# Substitutions in a minibinder against a PTS EIIB type-3 domain protein

The starting design is a 63-residue helical minibinder that rests its second and third helices against the target, a PTS EIIB type-3 domain-containing protein from Entomoplasmatales.

Target sequence: MKEIKGLILCSGGYSSSIISNRLNELGEEYNLKFEEGGYGNDNISALGDKYDLILFAPHLSMYFDEYEDVLLEKNVPLIQIESREYVSSNVEILFNRILEVLSL

Starting design: DEEEVERLVERVVRLYRETGDPALVRELIREARREAGGDPERKEIVRVAALVFHILVRRAKAA

Predicted structure:
């Protein structure tokens, strides 16, 4: 089964590691893996080459358009995580959106 | 505005279905983003349309 790689862009912290762990548990059945990274001056095009999906933590929405412009060309979906999804009890809502976007 | 979301999404779906050309759809989405400017409601409409585009492209590759 082909591995699908996602990147969660966040500022780090306890919440992001909990969310990424839960997403990795849910994604195991689909061979879908998630890594965490920091936003910033990273080469957006290189991220688009490495990952199949990129997610923005709720607090990072100001950089969304810049990333989307580049990632649109790469056909890499960019999902804005909603605040209500960024808690352990609601992570399945986010995961279902991810599955829909990836057509799984 | 749900009506605006549906209109942009319909334009994306129709353009891709009729042309099969993702570059034309990207141009449509980029134009919509420029028109939205800093308006958060309009920017959200464009985000939804872009996600629909990615779904269409991914489904075409899977077929």
């Amino acid at each position: 089964m082909k591995e699908i790689k996602g990147l969660i862009l966040c500022s780090g912290g306890y919440s992001s590691s909990i969310i990424s762990n839960r997403l990795n548990e849910l994604g195991e059945e689909y061979n879908l893996k998630f890594e965490e990274g920091g936003y910033g001056n990273d080469n957006i095009s290189a991220l688009g080459d490495k990952y199949d999906l990129i997610l923005f933590a709720p607090h990072l929405s100001m950089y969304f358009d810049e990333y989307e412009d580049v990632l649109l060309e790469k056909n890499v979906p960019l999902i804005q995580i909603e605040s209500r999804e960024y808690v352990s009890s609601n992570v399945e809502i986010l995961f279902n959106r991810i599955l829909e976007v990836l057509s799984l | 505005d749900e009506e605006e979301v549906e209109r942009l999404v319909e334009r994306v779906v129709r353009l891709y279905r009729e042309t099969g050309d993702p570059a034309l759809v990207r141009e449509l989405i980029r134009e919509a983003r420029r028109e939205a400017g800093g308006d958060p409601e309009r920017k959200e409409i464009v985000r939804v349309a872009a996600l629909v585009f990615h779904i269409l492209v991914r489904r075409a590759k899977a077929a």

The binder's second helix covers target Leu72 and offers arginines to the acidic Glu68, Asp69 and Glu73. Its third helix runs from target Phe64 and Asp65, past the Asn75–Pro77 loop, to Val101 and Leu102.

All structures here are computed, and every effect on binding comes from calculation rather than experiment. Each mutant is built from and compared with the incumbent, the best design so far. Substitutions always refer to the binder.

## R26K/R58Q

Arg26 touches target Leu72, Glu73 and Asn75, while Arg58 lies against target Leu102 and hydrogen-bonds to its backbone. What does R26K/R58Q do?

Predicted affinity is lower, so the starting design stays. Lys26 still reaches all three target residues, but Gln58 only grazes the target, and binder Arg30 loses its bonds to target Asp69. These losses may outweigh new salt bridges from binder Arg47 to target Asp65 and Glu68.

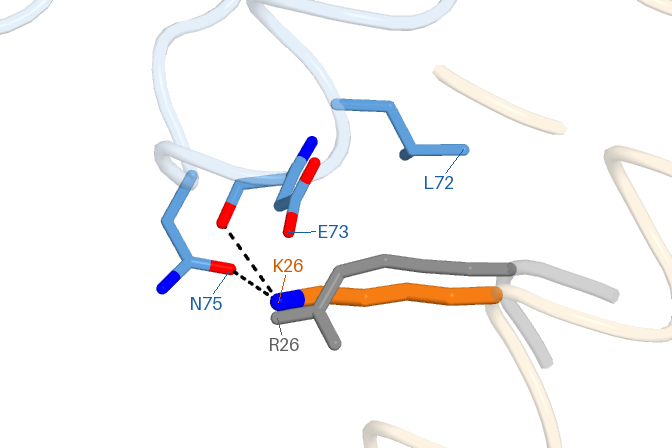
R26K beside target Leu72, Glu73 and Asn75, with the old side chain gray, the new one orange and target residues blue. Only one of the repeated predictions is pictured each time, with dashes for its possible hydrogen bonds; the discussion ignores those that don't recur across predictions.

## R26W/R33Y

Arg26 hydrogen-bonds to target Leu72 and Asn75, and Arg33 forms salt bridges with target Glu68 and Asp69. How do the aromatics of R26W/R33Y fare?

The mutant ranks far worse, and the model cannot place it reliably. Removing two positive charges that face an acidic helix is a plausible cause.

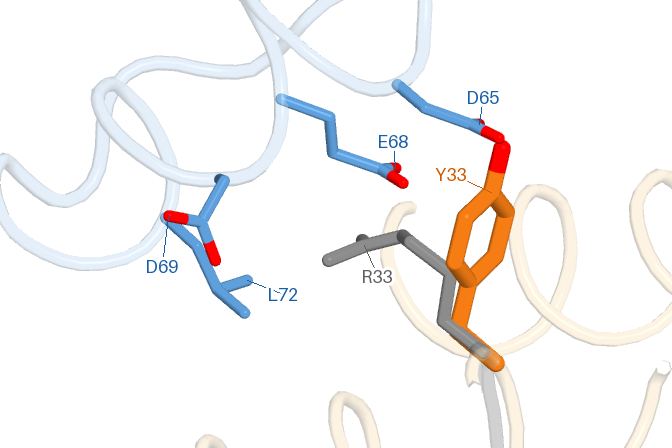
R33Y overlaid on the earlier pose, near target Asp65, Glu68 and Asp69.

## R26K/F53Y

Arg26 and Phe53 both lean on target Leu72. What happens with R26K/F53Y?

Predicted binding is improved, and this mutant becomes the incumbent. Tyr53 keeps its ring on target Leu72 and adds a hydrogen bond to Asn75, while Lys26 bonds to Asn75 and the Glu73 backbone. Tyrosine seems suited to a spot where a nonpolar side chain adjoins a polar one, though neither substitution is tested alone.

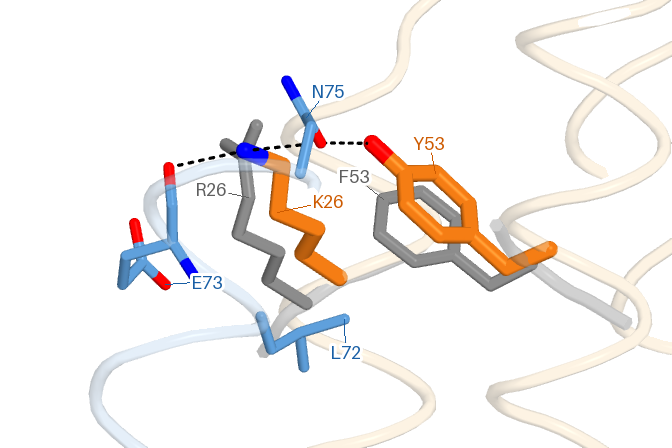
R26K/F53Y with target Leu72, Glu73 and Asn75.

## I55A/R58W/R59N

Ile55 contacts target Glu100, Val101 and Ser103, Arg58 holds target Leu102, and Arg59 skims target Ser103. Where does I55A/R58W/R59N rank?

It ranks better, and all three substitutions carry forward. Trp58 spreads across target Ile4, Asp52 and Leu102, Ala55 retains Val101 and a backbone bond to Ser103, and Asn59 remains peripheral. Binder Arg47 also gains salt bridges to target Asp65 and Glu68. The broad indole ring may cover this partly nonpolar patch better than arginine, but its share of the gain is unknown.

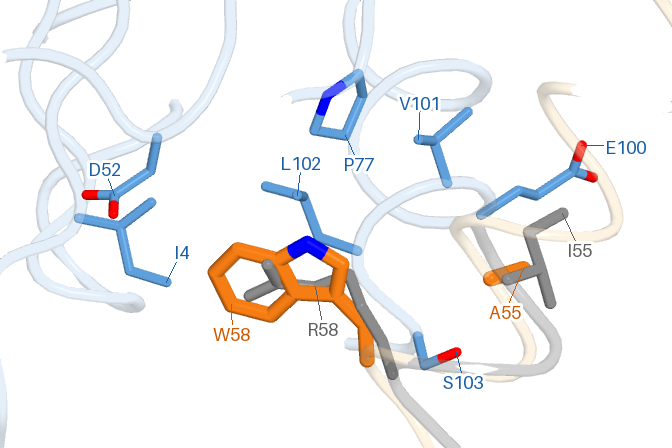
R58W and I55A among target Ile4, Asp52, Val101 and Leu102.

## N59R/A62Q

Asn59 only brushes target Ser103, and Ala62 has no lasting contact. What comes of N59R/A62Q?

Predicted affinity is higher, making this the new incumbent. Gln62 is long enough to hydrogen-bond to the backbone of target Ser103, whereas the restored Arg59 stays at the margin. The added bond is the likelier explanation, although the two changes are not separated.

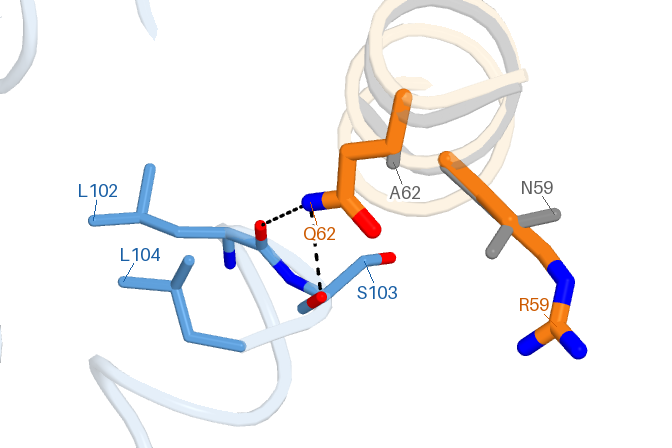
A62Q and N59R beside target Leu102, Ser103 and Leu104.

## V5A/K26R

Val5 sits away from the interface, and Lys26 touches target Leu72 and bonds to the Glu73 backbone. How does V5A/K26R compare?

It scores far below the incumbent. Arg26 gains a salt bridge with target Glu73, but binder Tyr53 loses its bond to target Asn75, and binder Arg47 loses both salt bridges. Arginine may unsettle the neighboring contacts, and Ala5, still clear of the target, could weaken the binder's own packing.

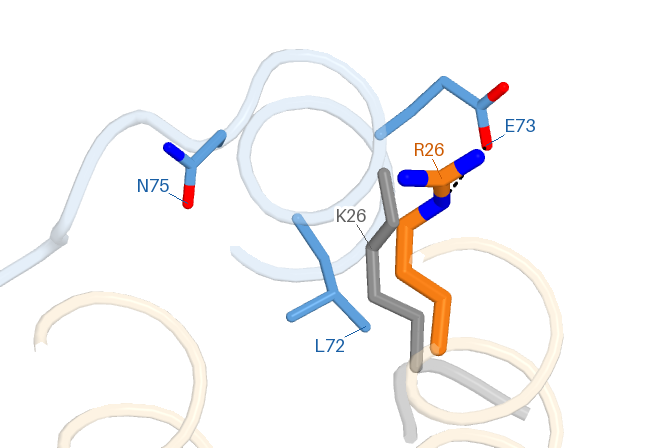
K26R near target Leu72, Glu73 and Asn75.

## R30A/K43D/Q62R

Arg30 pairs with target Glu73, Lys43 with target Asp65, and Gln62 with the target's Ser103 backbone. What is the effect of R30A/K43D/Q62R?

Predicted binding is greatly reduced, with no dependable pose. Alanine cannot form a salt bridge, and Asp43 would face another acid, so lost charge complementarity is a reasonable suspect.

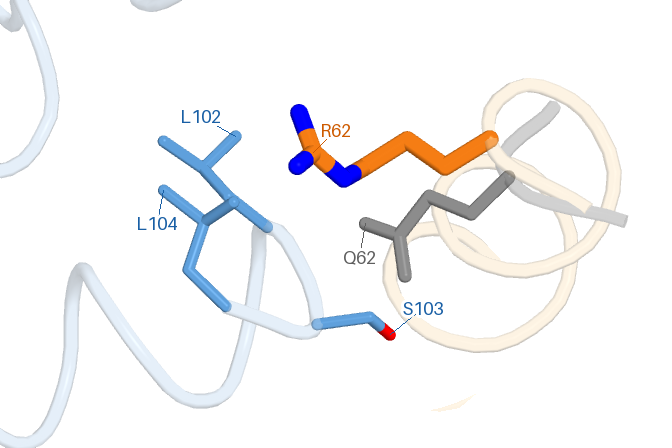
Q62R overlaid on the earlier pose, beside target Leu102, Ser103 and Leu104.

## K26R/E44R

Lys26 meets target Leu72 and Glu73, while Glu44 has no stable partner on the target. How does K26R/E44R perform?

It underperforms by a wide margin in silico. Arg44 finds no partner either. Arg26 again bridges to target Glu73, and again the bonds from binder Tyr53 to target Asn75 and from binder Arg47 to target Glu68 disappear. The repetition suggests that lysine suits position 26 better in this background.

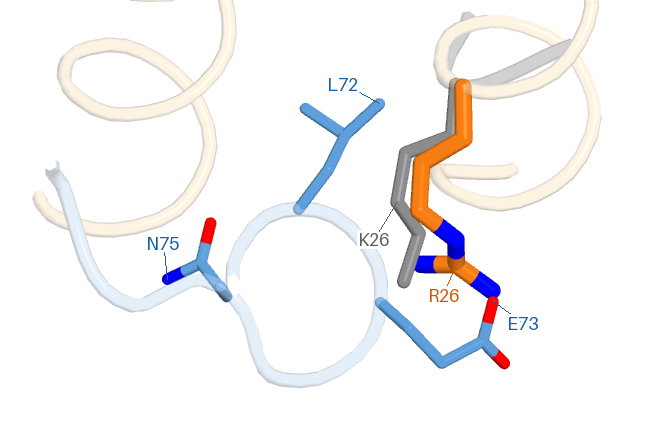
K26R with target Leu72, Glu73 and Asn75.

## R30N/Q62R

Arg30 has a salt bridge to target Glu73, and Gln62 a hydrogen bond to target Ser103. What follows from R30N/Q62R?

The mutant ranks far worse, and its placement is uncertain. Short, neutral asparagine cannot replace the ion pair, though Arg62 may also contribute.

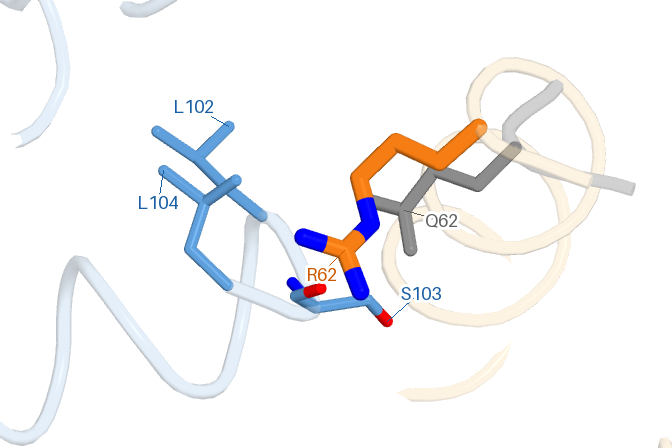
Q62R next to target Leu102, Ser103 and Leu104.

## L51R/R59V

Leu51 rests on target Val101, and Arg59 lies at the fringe near target Ser103. What does L51R/R59V change?

Predicted affinity is much lower. Arg51 still touches target Val101 but brings its charge close to target Arg97, so repulsion is a likely cost. Val59 makes little contact, and binder Gln62 loses its bond to target Ser103.

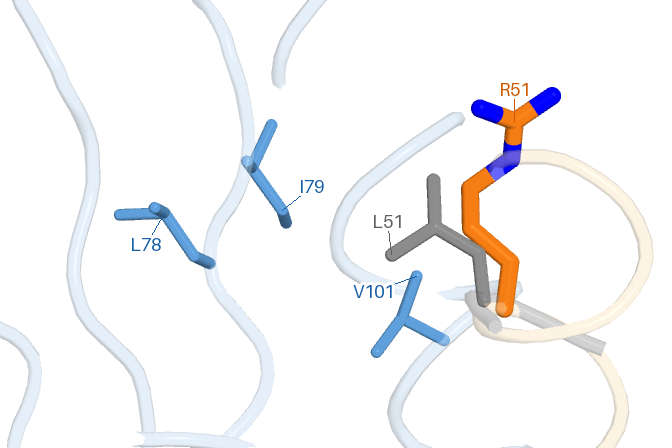
L51R near target Leu78, Ile79 and Val101.

## K43H/A55N/Q62Y

Lys43 forms a salt bridge with target Asp65, Ala55 fits against target Val101 with backbone bonds to it and Ser103, and Gln62 also bonds to Ser103. How does K43H/A55N/Q62Y fare?

It scores well below the incumbent. His43 makes only a hydrogen bond to target Asp65. Asn55 bonds to target Glu100 and Ser103 but leaves Val101, and Tyr62 merely grazes target Lys2. The new polar contacts apparently cannot make up for the lost ion pair and close fit.

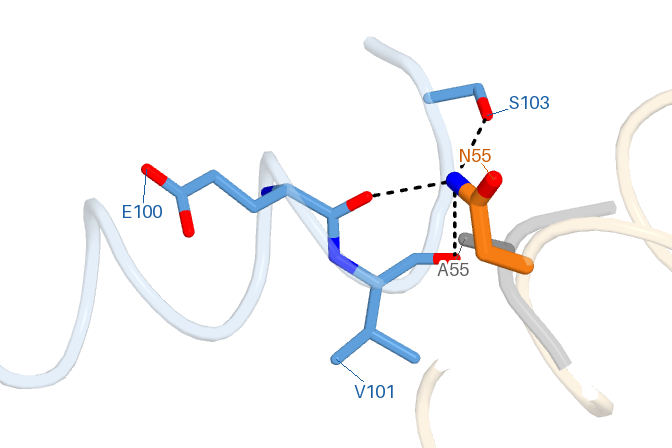
A55N beside target Glu100, Val101 and Ser103.

## R30G/R47Y/A55D

Arg30 pairs with target Glu73, Arg47 lies on target Phe64 while bridging Asp65 and Glu68, and Ala55 touches target Val101. Where does R30G/R47Y/A55D land?

Predicted binding is sharply reduced, and no trustworthy complex emerges. Probable causes include the loss of both arginines' salt bridges, a helix loosened by glycine, and an acid placed near target Glu100.

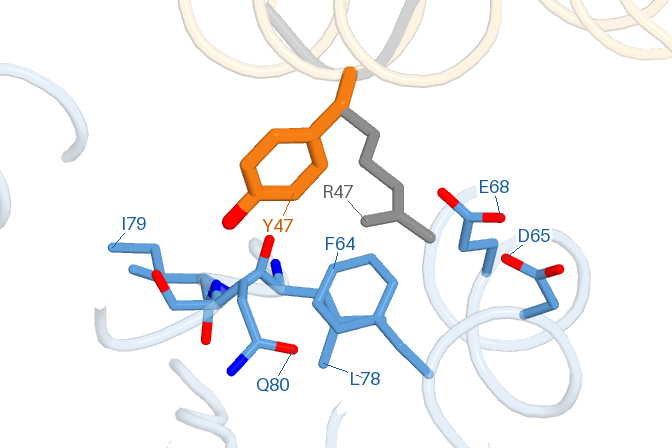
R47Y overlaid on the earlier pose, near target Phe64, Asp65 and Glu68.

## R33I/Y53E/Q62M

Arg33 bridges target Glu68 and Asp69, Tyr53 engages target Leu72 and Asn75, and Gln62 bonds to target Ser103. What does R33I/Y53E/Q62M yield?

It ranks far worse, without a reliable binding mode. Isoleucine and methionine cannot make the old polar side-chain bonds, and glutamate would put a charge against target Leu72, so any of the three could be responsible.

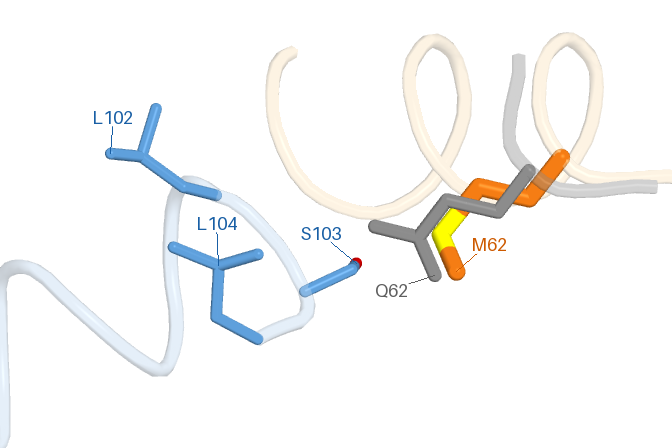
Q62M overlaid on the earlier pose, with target Leu102, Ser103 and Leu104.

## H54F/A55T/W58D

His54 lies along the target's Asn75–Pro77 loop, Ala55 against target Val101, and Trp58 across target Ile4, Asp52 and Leu102. What happens with H54F/A55T/W58D?

Predicted affinity is far lower. The binder adopts a different pose, with Phe54 among target Glu68, Leu71, Leu72 and Val76–Leu78, Thr55 on Glu100 and Val101, and Asp58 paired with Arg97. These contacts seem a poor exchange for the original arrangement and its tryptophan packing.

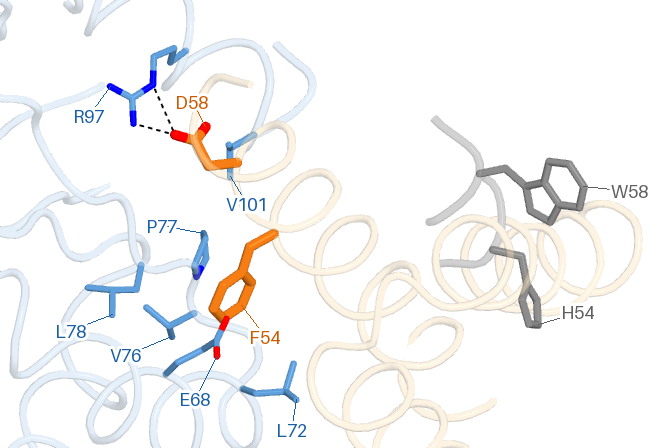
H54F and W58D near target Leu72, Pro77 and Arg97, with the old binder overlaid on the mutant's pose.

## R30S/L51P

Arg30 reaches target Glu73, and Leu51 contacts target Val101. How does R30S/L51P compare?

The mutant underperforms heavily in silico and cannot be positioned with confidence. Serine gives up the salt bridge, and proline probably distorts the binder's third helix.

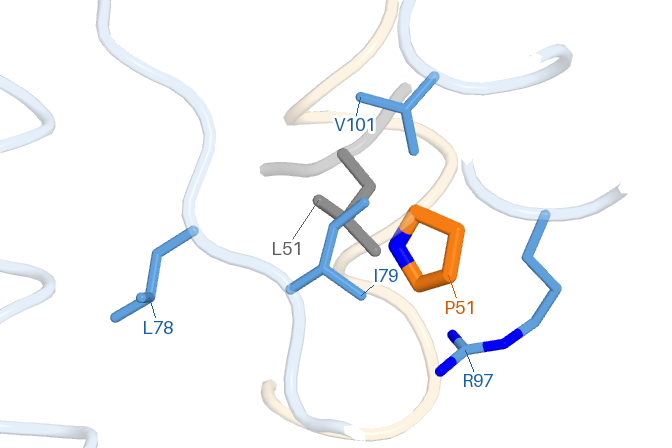
L51P near target Leu78, Ile79, Arg97 and Val101.

## H54W/W58D/Q62N

His54 touches the target's Asn75–Pro77 loop, Trp58 covers target Ile4, Asp52 and Leu102, and Gln62 bonds to target Ser103. What is the result of H54W/W58D/Q62N?

It scores far below the incumbent, and its pose is unresolved. Trp54 may crowd the loop, Asp58 would trade a large ring for an acid near target Asp52, and Asn62 may fall short of its partner.

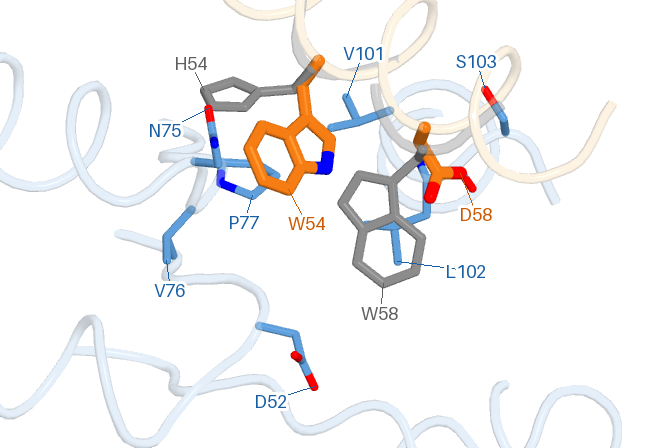
H54W and W58D overlaid on the earlier pose, near target Asp52, Pro77 and Leu102.

## K26N/Q62L

Lys26 lies on target Leu72 and bonds to the Glu73 backbone, while Gln62 bonds to the target's Ser103 backbone. How does K26N/Q62L perform?

Predicted binding is much reduced, and the model settles on no clear arrangement. Asparagine lacks lysine's reach and charge, and leucine's side chain cannot hydrogen-bond, so both contacts may be lost.

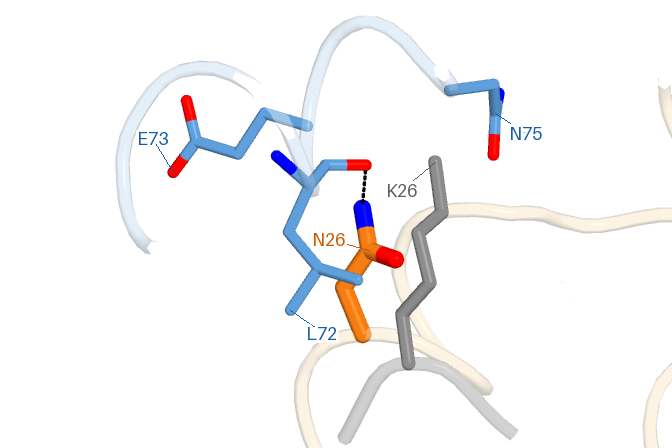
K26N beside target Leu72, Glu73 and Asn75.

## A55E/W58A

Ala55 sits close to target Val101 and Ser103, and Trp58 spans target Ile4, Asp52 and Leu102. What does A55E/W58A do?

It ranks much worse. Glu55 touches target Glu100 and Val101 without the former backbone bonds, and Ala58 reaches only Leu102. Reduced packing and the meeting of two acids probably both matter.

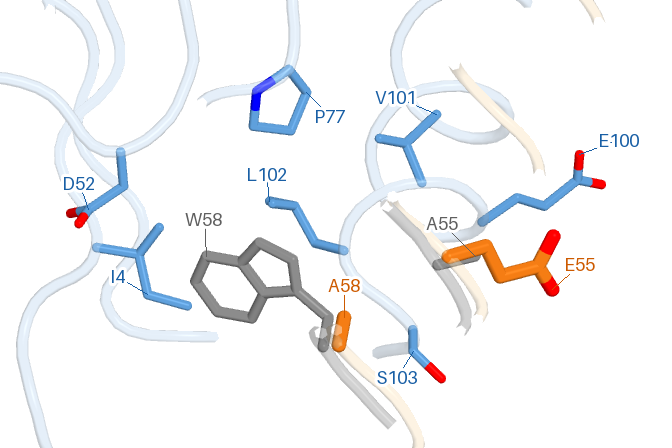
W58A and A55E among target Ile4, Asp52, Glu100, Val101 and Leu102.

## R30Q/W58V/R59P

Arg30 pairs with target Glu73, Trp58 rests on target Ile4, Asp52 and Leu102, and Arg59 skims target Ser103. How does R30Q/W58V/R59P fare?

Predicted affinity is far lower, with no credible pose. Glutamine removes a charge, valine offers much less surface than tryptophan, and proline may disrupt the end of the helix.

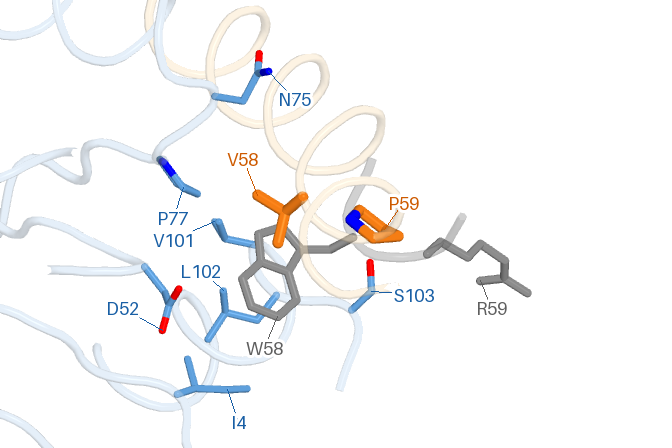
W58V and R59P near target Ile4, Asp52, Leu102 and Ser103.

## The resulting design and what the target favors

The best design is the incumbent established by N59R/A62Q. It differs from the start by R26K/F53Y/I55A/R58W/A62Q, ranks far better, and has a confidently predicted interface.

Final design: DEEEVERLVERVVRLYRETGDPALVKELIREARREAGGDPERKEIVRVAALVYHALVWRAKQA

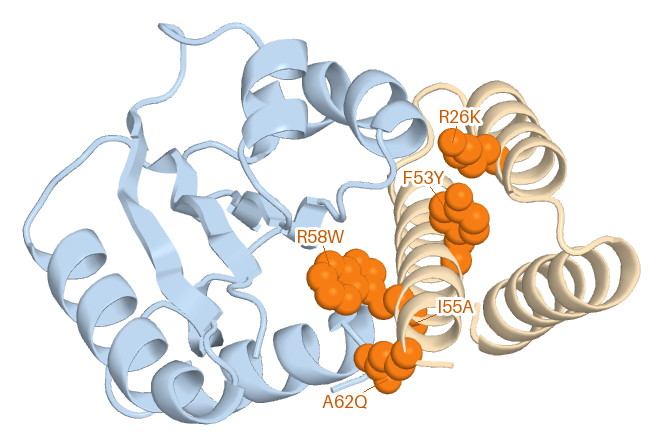
The final complex, with the target pale blue, the binder pale orange and side chains that differ from the start as orange spheres.

The predictions favor long, positive side chains along the target's acidic helix: binder Arg30 for Glu73, Arg33 for Glu68 and Asp69, Lys43 for Asp65, and Arg47 for Asp65 and Glu68. Every mutant that replaces Arg30 ranks far worse, though each carries other changes too.

Around target Leu72, they favor binder Ile29, lysine at 26 and tyrosine at 53, whose hydroxyl reaches target Asn75. Binder His54 fits the adjoining loop. Near the target's C-terminus, the preferred binder residues are nonpolar Leu51 and small Ala55 against Val101, broad Trp58 over Ile4, Asp52 and Leu102, and Gln62 bonding to the Ser103 backbone.

The predictions argue against removing the positive charges, placing like charges together, shrinking Trp58, adding larger polar side chains at 55, or putting proline or glycine in the contact helices. Because substitutions always come in groups, these preferences are better supported as a combination than position by position.